A surface that mixes charged and oily side chains sets a binder an awkward chemical problem: covering the oily groups sheds water favorably, but any charge buried along the way needs a new partner. Here that surface belongs to an MmcQ-like protein, and the binder is a nanobody. None of these binders has been made or assayed; structures and binding effects alike are computed.

The target: MPDAEDVRRIALSLPDTTEKVAWSMPTFRVAGKMFATLPEDETSIAVRCPKEERDELALAEPEKFWIAGHEAQFAWVRVRLAALEDEGELRDILADSWRQAAPPRLLEAHPRLGLPPEEARSGRSPRP

The starting nanobody: EVQLVESGGGLVQAGGSLRLSCVASGITFSDYQTAWYRQPPGNERDWVATISDEEISYADSVKGRFTVSRDNAKNTLYLQMNSLEPEDTATYYCWDWDEFIWGQGTLVTVSS

The predicted pose of the binder on its target:
């Protein structure tokens, strides 16, 4: 079961990623653009997620994904760490969010980072 | 120190117009997700408009009357408010998602 140390380690392993504390909370940023937060109680993270996909995830797996009321107008989702299967799932979530924030030069340098494995073709769409 | 400073609020008659500004200091204002919110007297803070590099969106109550824009060279977010109604009376706040920061607000009062 992933914890806050796993979040920090995995997020900082992503290309050009830094940590900046804002409002007493770690934020993780690629080239200055925020893609993940680790709220102070360290039981969840928040990451970028397109609104339609976010709404589908929160409906399908409410024990894992939810939408904070004040964040509903942004492409952002909360993820409960205790509901994650393993580090691999955490890594996939963080990398997908990183890809949404990364500038074109990093996407070109790491064309597969944050995309699902090629053999995974059902209903899940990577974002370019 | 990072700050957002709203201005342009005031008293206006119904049907009038105001242009609000939000100037960022201490950082380069982000292009990604920035927004206007408003808090009517005695009520919760309500979303008004969001602007990002991919889209602009508005609350239903302001569509067609309000226009959000951003001038990144001047580090400024704007809200043009036309056809103002008494129900638009509120303190208006800007929000920068990348920095997780609110401005201190500017009061708009619309009299009938």
């Amino acid at each position: 079961m992933p914890d806050a140390e796993d979040v920090r380690r995995i997020a900082l392993s992503l290309p050009d990623t830094t940590e900046k504390v804002a409002w007493s909370m770690p934020t993780f940023r690629v080239a200055g653009k925020m893609f993940a937060t680790l709220p102070e109680d360290e039981t969840s993270i928040a990451v970028r997620c397109p609104k339609e996909e976010r709404d589908e995830l929160a409906l399908a797996e409410p024990e894992k994904f939810w939408i904070a009321g004040h964040e509903a107008q942004f492409a952002w989702v909360r993820v409960r760490l205790a509901a994650l299967e393993d580090e691999g799932e955490l890594r996939d979530i963080l990398a997908d969010s990183w890809r949404q924030a990364a500038p074109p030069r990093l996407l070109e340098a790491h064309p597969r980072l944050g995309l699902p494995p090629e053999e995974a073709r059902s209903g899940r769409s990577p974002r370019p | 120190e990072v700050q957002l400073v709203e201005s342009g609020g005031g008293l206006v008659q119904a049907g009038g117009s105001l242009r609000l500004s939000c100037v960022a200091s201490g950082i380069t204002f982000s292009d990604y997700q920035t927004a206007w919110y408003r808090q009517p007297p005695g009520n919760e803070r309500d979303w008004v408009a969001t602007i990002s590099d991919e889209e602009i969106s508005y609350a239903d109550s302001v569509k067609g009357r309000f226009t959000v824009s951003r001038d990144n060279a001047k580090n400024t977010l704007y809200l043009q408010m036309n056809s103002l109604e008494p129900e638009d009376t509120a303190t208006y706040y800007c929000w920068d998602w990348d920095e997780f920061i609110w401005g201190q607000g500017t009061l708009v009062t619309v009299s009938s």

Residues are numbered sequentially along each chain, not by an antibody scheme. Every mutation is in the binder, and each mutant is compared with the working design, the best so far. Initially that is the starting nanobody, which has no reliable modelled position on the target.

Honestly, the Trp97→Leu mutant, in CDR3, looks like a step backward for predicted binding. Leucine is smaller and not aromatic, but neither version docks convincingly, so no contact explains the loss. Trp97 stays.

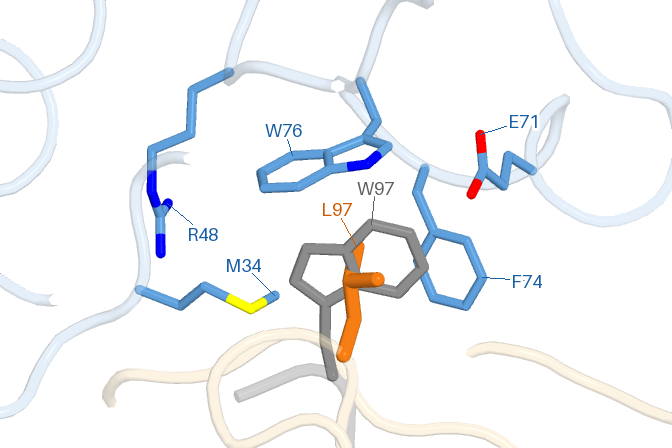
Trp97→Leu near the target's Met34, Phe74 and Trp76, with the old side chain gray, the new one orange and target residues blue. In every panel, a dashed line is a polar contact in that particular model; the text goes by what most predictions agree on, which may be fewer bonds.

Incorporating Glu99→Ile, also in CDR3, is predicted to reduce affinity. A carboxylate gives way to a branched hydrocarbon. The placement remains uncertain, so I can only suspect that the charge is useful, and Glu99 stays.

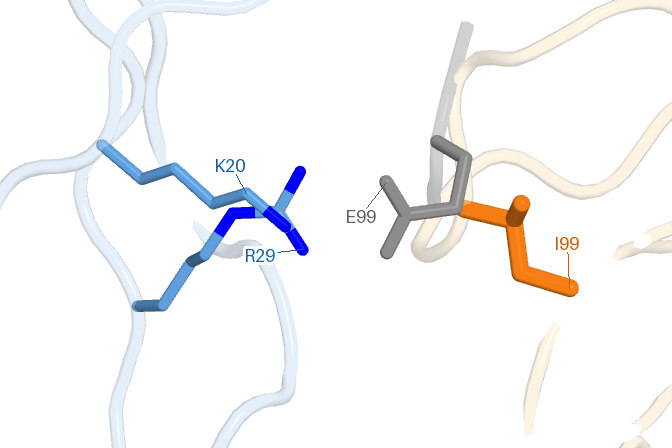
Glu99→Ile with the target's Lys20 and Arg29.

As for Trp97→Tyr, the binder ends up binding worse in the model. Keeping an aromatic ring is evidently not enough, though without a settled pose I cannot say why. The starting nanobody remains the working design.

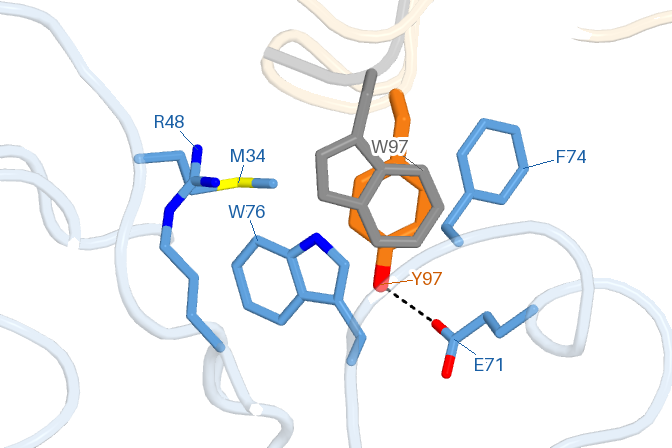
Trp97→Tyr with the target's Met34, Arg48, Glu71, Phe74 and Trp76.

Carrying Asp31→Gly in CDR1, the binder is expected to attach more firmly. A credible complex now emerges, with Gly31 just grazing the target's Lys33 and Arg48. It is curious that removing an acid helps beside two basic residues; perhaps the loop needs room, or a backbone shape that glycine allows. This becomes the working design.

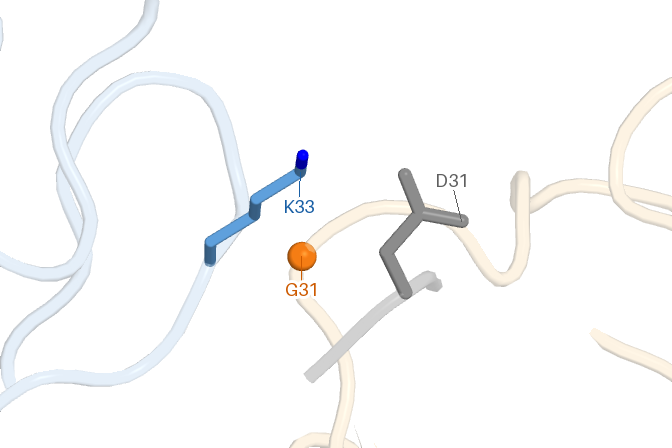
Asp31→Gly near the target's Lys33, with the old binder laid onto the new pose.

Status of Phe100→Glu, in CDR3: predicted affinity sharply diminished. The phenyl ring lies against the target's Ala22, Trp23, Met25, Thr27 and Met34, a largely nonpolar patch, and with glutamate the binder has no dependable placement. Burying a charge there is probably too costly, and Phe100 stays.

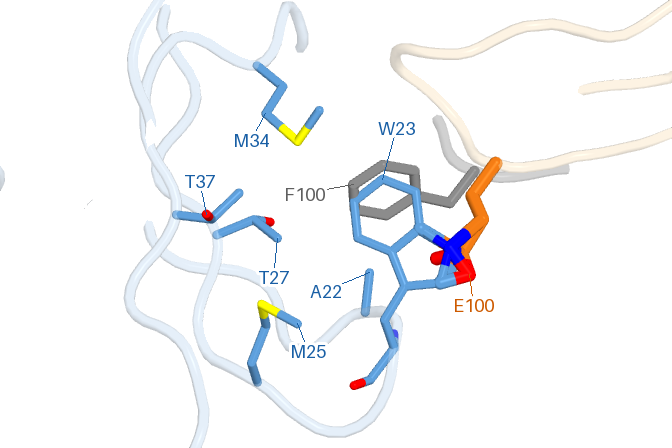
Phe100→Glu with the target's Ala22, Trp23, Met25, Thr27 and Met34.

Honestly, the Thr50→Ile mutant, in CDR2, looks like a long step backward in the prediction. Threonine touches the target's Phe74, and a greasier neighbor might seem to suit that ring, yet the docking becomes uncertain. Either the larger side chain does not fit or the hydroxyl matters. Thr50 stays.

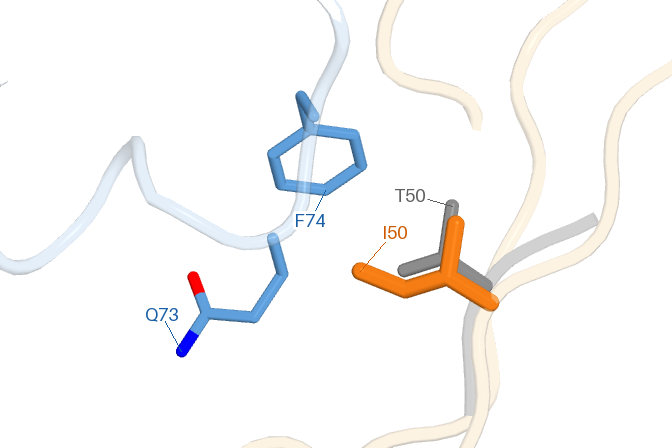
Thr50→Ile with the target's Gln73 and Phe74.

Incorporating Ser30→Arg and Ala35→Ile in CDR1, together with Phe100→Ser, is predicted to reduce affinity greatly. In the working design, Ser30 makes a backbone hydrogen bond to the target's Lys33, Ala35 meets its Phe74, and Phe100 covers the patch around its Trp23. The mutant has no clear pose. Lost nonpolar cover and crowding at Phe74 are both plausible, but I cannot apportion the blame. All three are dropped.

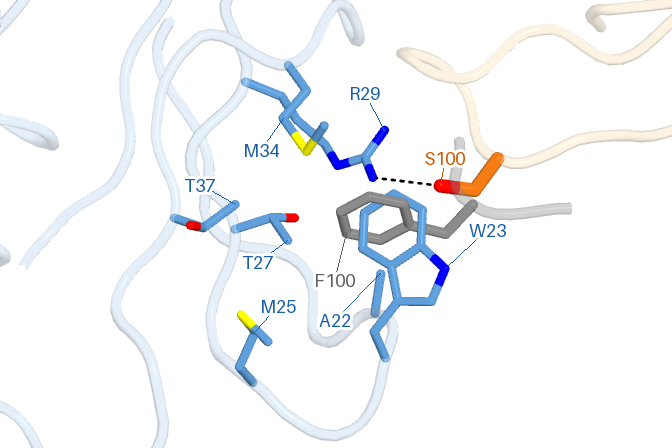
Phe100→Ser with the target's Ala22, Trp23, Met25, Thr27 and Met34.

As for Ser30→Asp, Glu55→Asp and Asp98→Gly, one in each CDR, the binder ends up binding far worse in the model. Besides altering Ser30, this shortens Glu55, which forms a salt bridge with the target's Lys51. It also strips the side chain from Asp98, which pairs with the target's Arg48 and makes a backbone hydrogen bond to its Arg29. The complex is no longer well defined. Losing the Arg48 pairing is a reasonable suspect, though untested alone. None is kept.

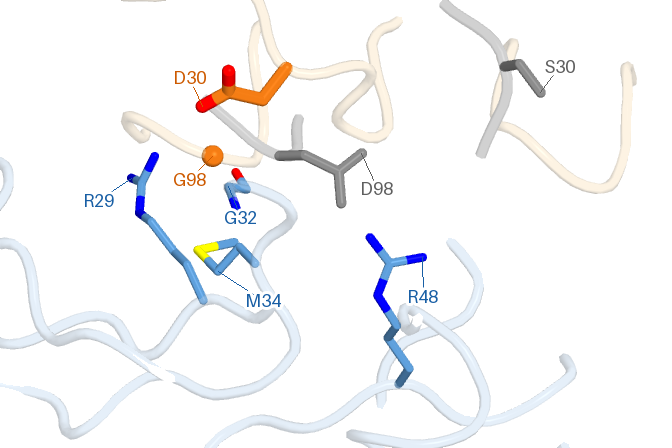
Asp98→Gly and Ser30→Asp with the target's Arg29, Gly32, Met34 and Arg48.

Carrying Glu99→Trp, the binder is expected to attach much less firmly. Glu99 forms salt bridges with the target's Lys20 and Arg29, which a bulky neutral indole cannot replace, and the model fails to settle on a pose. The earlier isoleucine result fits the same need for an acid. Glu99 stays.

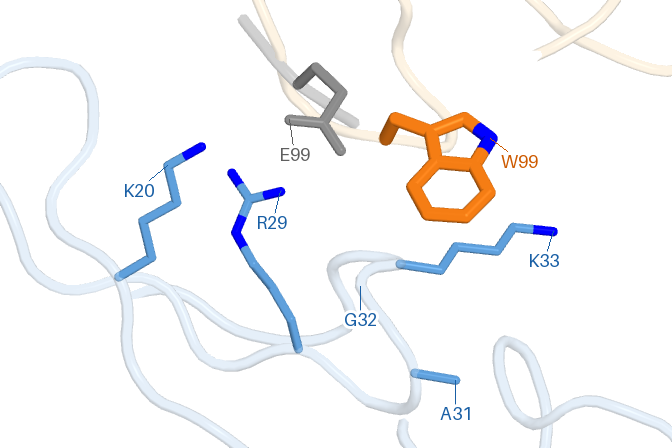
Glu99→Trp with the target's Lys20, Arg29 and Lys33.

Status of Phe100→Leu: predicted affinity improved. Leucine touches less of the target than phenylalanine does, keeping only Trp23 and Met34, but it gains a backbone hydrogen bond to Trp23. Elsewhere, the backbone hydrogen bond to the target's Lys33 passes from Ser30 to Gly31, and Asp98 comes to rest against that lysine. I infer that leucine lets the loop seat better while keeping the patch covered. This becomes the working design.

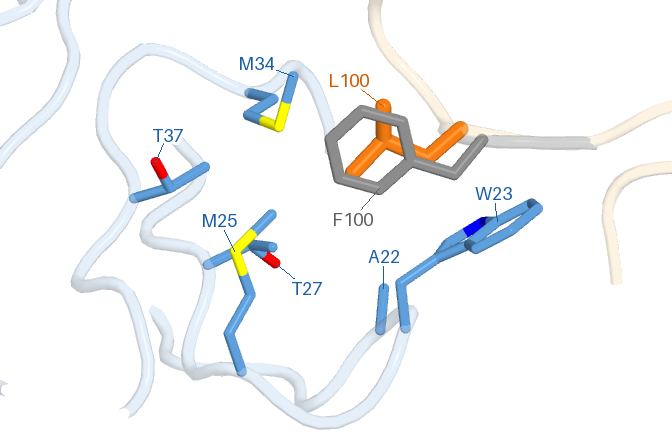
Phe100→Leu with the target's Ala22, Trp23, Met25, Thr27 and Met34.

Honestly, the Ser30→Arg mutant looks like a wash for predicted binding. Serine now only brushes the target's Lys33, and arginine finds no lasting partner. Position 30 seems peripheral, which hints that the other mutations sank the earlier triple mutant containing Arg30, although the background has since changed. Ser30 stays.

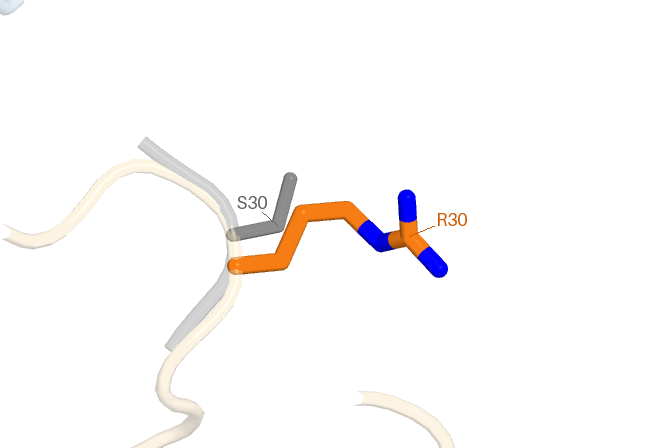
Ser30→Arg, with no target residue close enough to be drawn.

Incorporating Trp97→Phe is predicted to boost affinity. Tryptophan contacts the target's Met34, Glu71, Phe74 and Trp76; phenylalanine keeps the three hydrophobic partners and lets go of the glutamate. A compact, wholly nonpolar ring seems to suit this spot. Leucine may offer too little flat surface and tyrosine an unwelcome hydroxyl, though both were tried before the binder had a clear pose. Phe97 joins the working design.

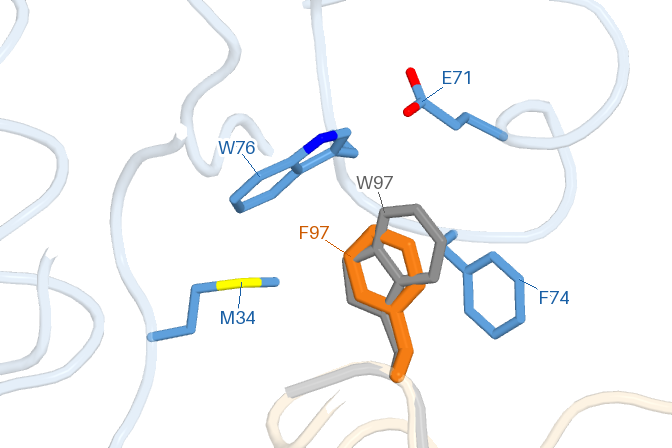
Trp97→Phe with the target's Met34, Glu71, Phe74 and Trp76.

As for Gln33→Glu in CDR1, the binder ends up binding far worse in the model. Glutamine lies against the target's Phe74 and Ala75 and hydrogen-bonds to the Ala75 backbone. Glutamate retains a hydrogen bond there and the Phe74 contact, losing only its packing with Ala75. That seems too little to explain so large a drop, and I suspect the cost of taking a charge out of water. Gln33 stays.

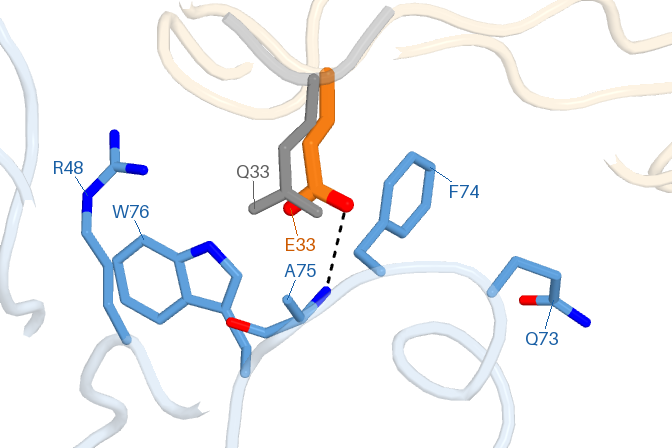
Gln33→Glu with the target's Arg48, Phe74, Ala75 and Trp76.

Carrying Glu99→Gly, the binder is expected to attach less firmly. The salt bridge to the target's Arg29 gives way to a backbone hydrogen bond with the same residue. Since a tiny replacement loses ground as the larger ones do, the missing carboxylate is the likeliest common cause. Glu99 stays.

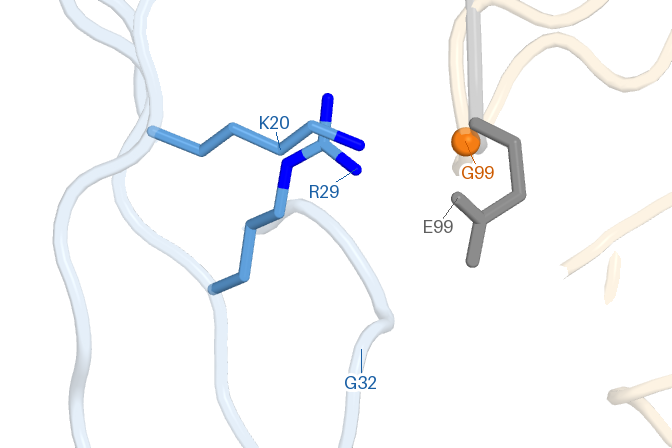
Glu99→Gly with the target's Lys20, Arg29 and Gly32.

Status of Leu100→Ile: predicted affinity greatly diminished. Isoleucine still contacts the target's Trp23 and Met34, and adds Ala22, but the backbone hydrogen bond to Trp23 disappears. Branching right next to the main chain may prevent the loop from making that bond, so greasiness alone does not seem sufficient. Leu100 stays.

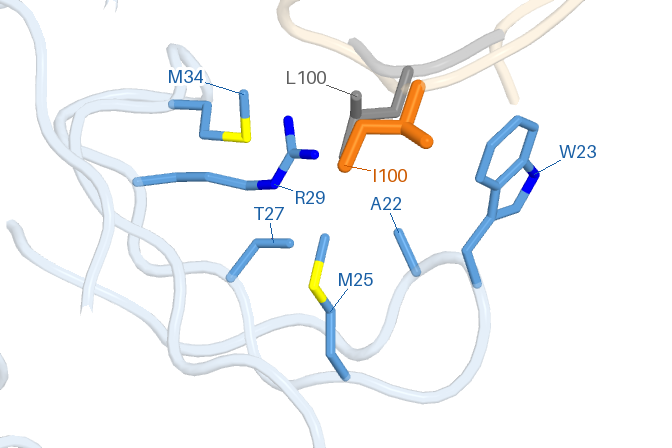
Leu100→Ile with the target's Ala22, Trp23 and Met34.

Honestly, the Leu100→Asp mutant looks like a major step backward in the prediction. Aspartate still touches the target's Trp23 but loses both the hydrogen bond to it and the Met34 contact. The interface shifts: Phe97 gains packing and a backbone hydrogen bond with Trp23, the binder's Trp102 leaves that residue, and its Ser57 hydrogen-bonds to the target's Lys51. These gains apparently cannot pay for an acid on a nonpolar patch, echoing the glutamate result. Leu100 stays.

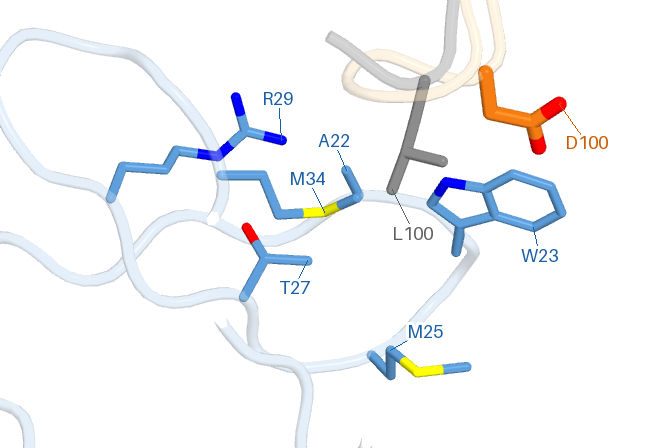
Leu100→Asp with the target's Ala22, Trp23, Met25, Thr27 and Met34.

Incorporating Tyr32→His and Thr34→Leu in CDR1, together with Glu55→Gly in CDR2, is predicted to boost affinity. Histidine rests against the target's Lys33 as tyrosine does, and neither residue at position 34 has a steady target contact. Gly55 gives up the packing and salt bridge with the target's Lys51, while the neighboring Glu54 gains contact with the target's Pro50 and a hydrogen bond to the Lys51 backbone. CDR2 may be settling differently, but no single mutation can take the credit. All three enter the working design.

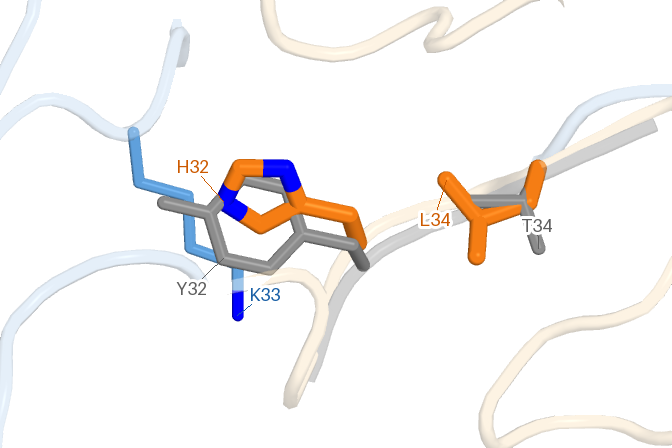
Tyr32→His and Thr34→Leu with the target's Lys33.

That mutant is the best design overall, carrying Asp31→Gly, Tyr32→His, Thr34→Leu, Glu55→Gly, Trp97→Phe and Phe100→Leu. It is predicted to bind far better than the starting nanobody, through a well-defined modelled interface.

The final nanobody: EVQLVESGGGLVQAGGSLRLSCVASGITFSGHQLAWYRQPPGNERDWVATISDEGISYADSVKGRFTVSRDNAKNTLYLQMNSLEPEDTATYYCWDFDELIWGQGTLVTVSS

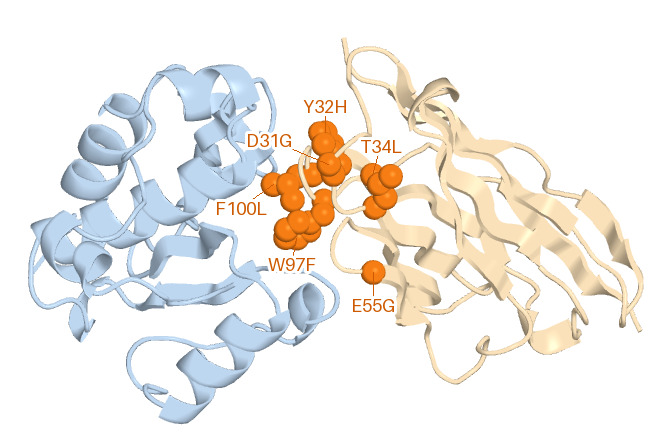
The whole final complex, with the target pale blue, the binder pale orange and the side chains that differ from the start as orange spheres.

What the predictions favor on this target is closely fitted nonpolar contact, supported by well-placed acids. The target's Trp23 and Met34 prefer leucine at binder position 100, with its backbone hydrogen bond, while the binder's Trp95 and Trp102 also cover Trp23. The target's Met34, Phe74 and Trp76 prefer phenylalanine at 97. The binder surrounds Phe74 further with Gln33, Ala35, Thr50 and Trp95, and sets Trp47 against the adjacent Gln73; here the predictions favor a neutral amide at 33 and threonine over isoleucine at 50.

Negative charge is favored where it meets a basic partner: Glu99 with the target's Lys20 and Arg29 and, on less direct evidence, Asp98 with its Arg48. Glycine is favored over aspartate at 31, where the backbone bonds to the target's Lys33. The salt bridge from position 55 appears dispensable, at least alongside the mutations at 32 and 34. The predictions argue against acids at 33 or 100, isoleucine at 100, leucine or tyrosine at 97, and giving up the carboxylate at 99.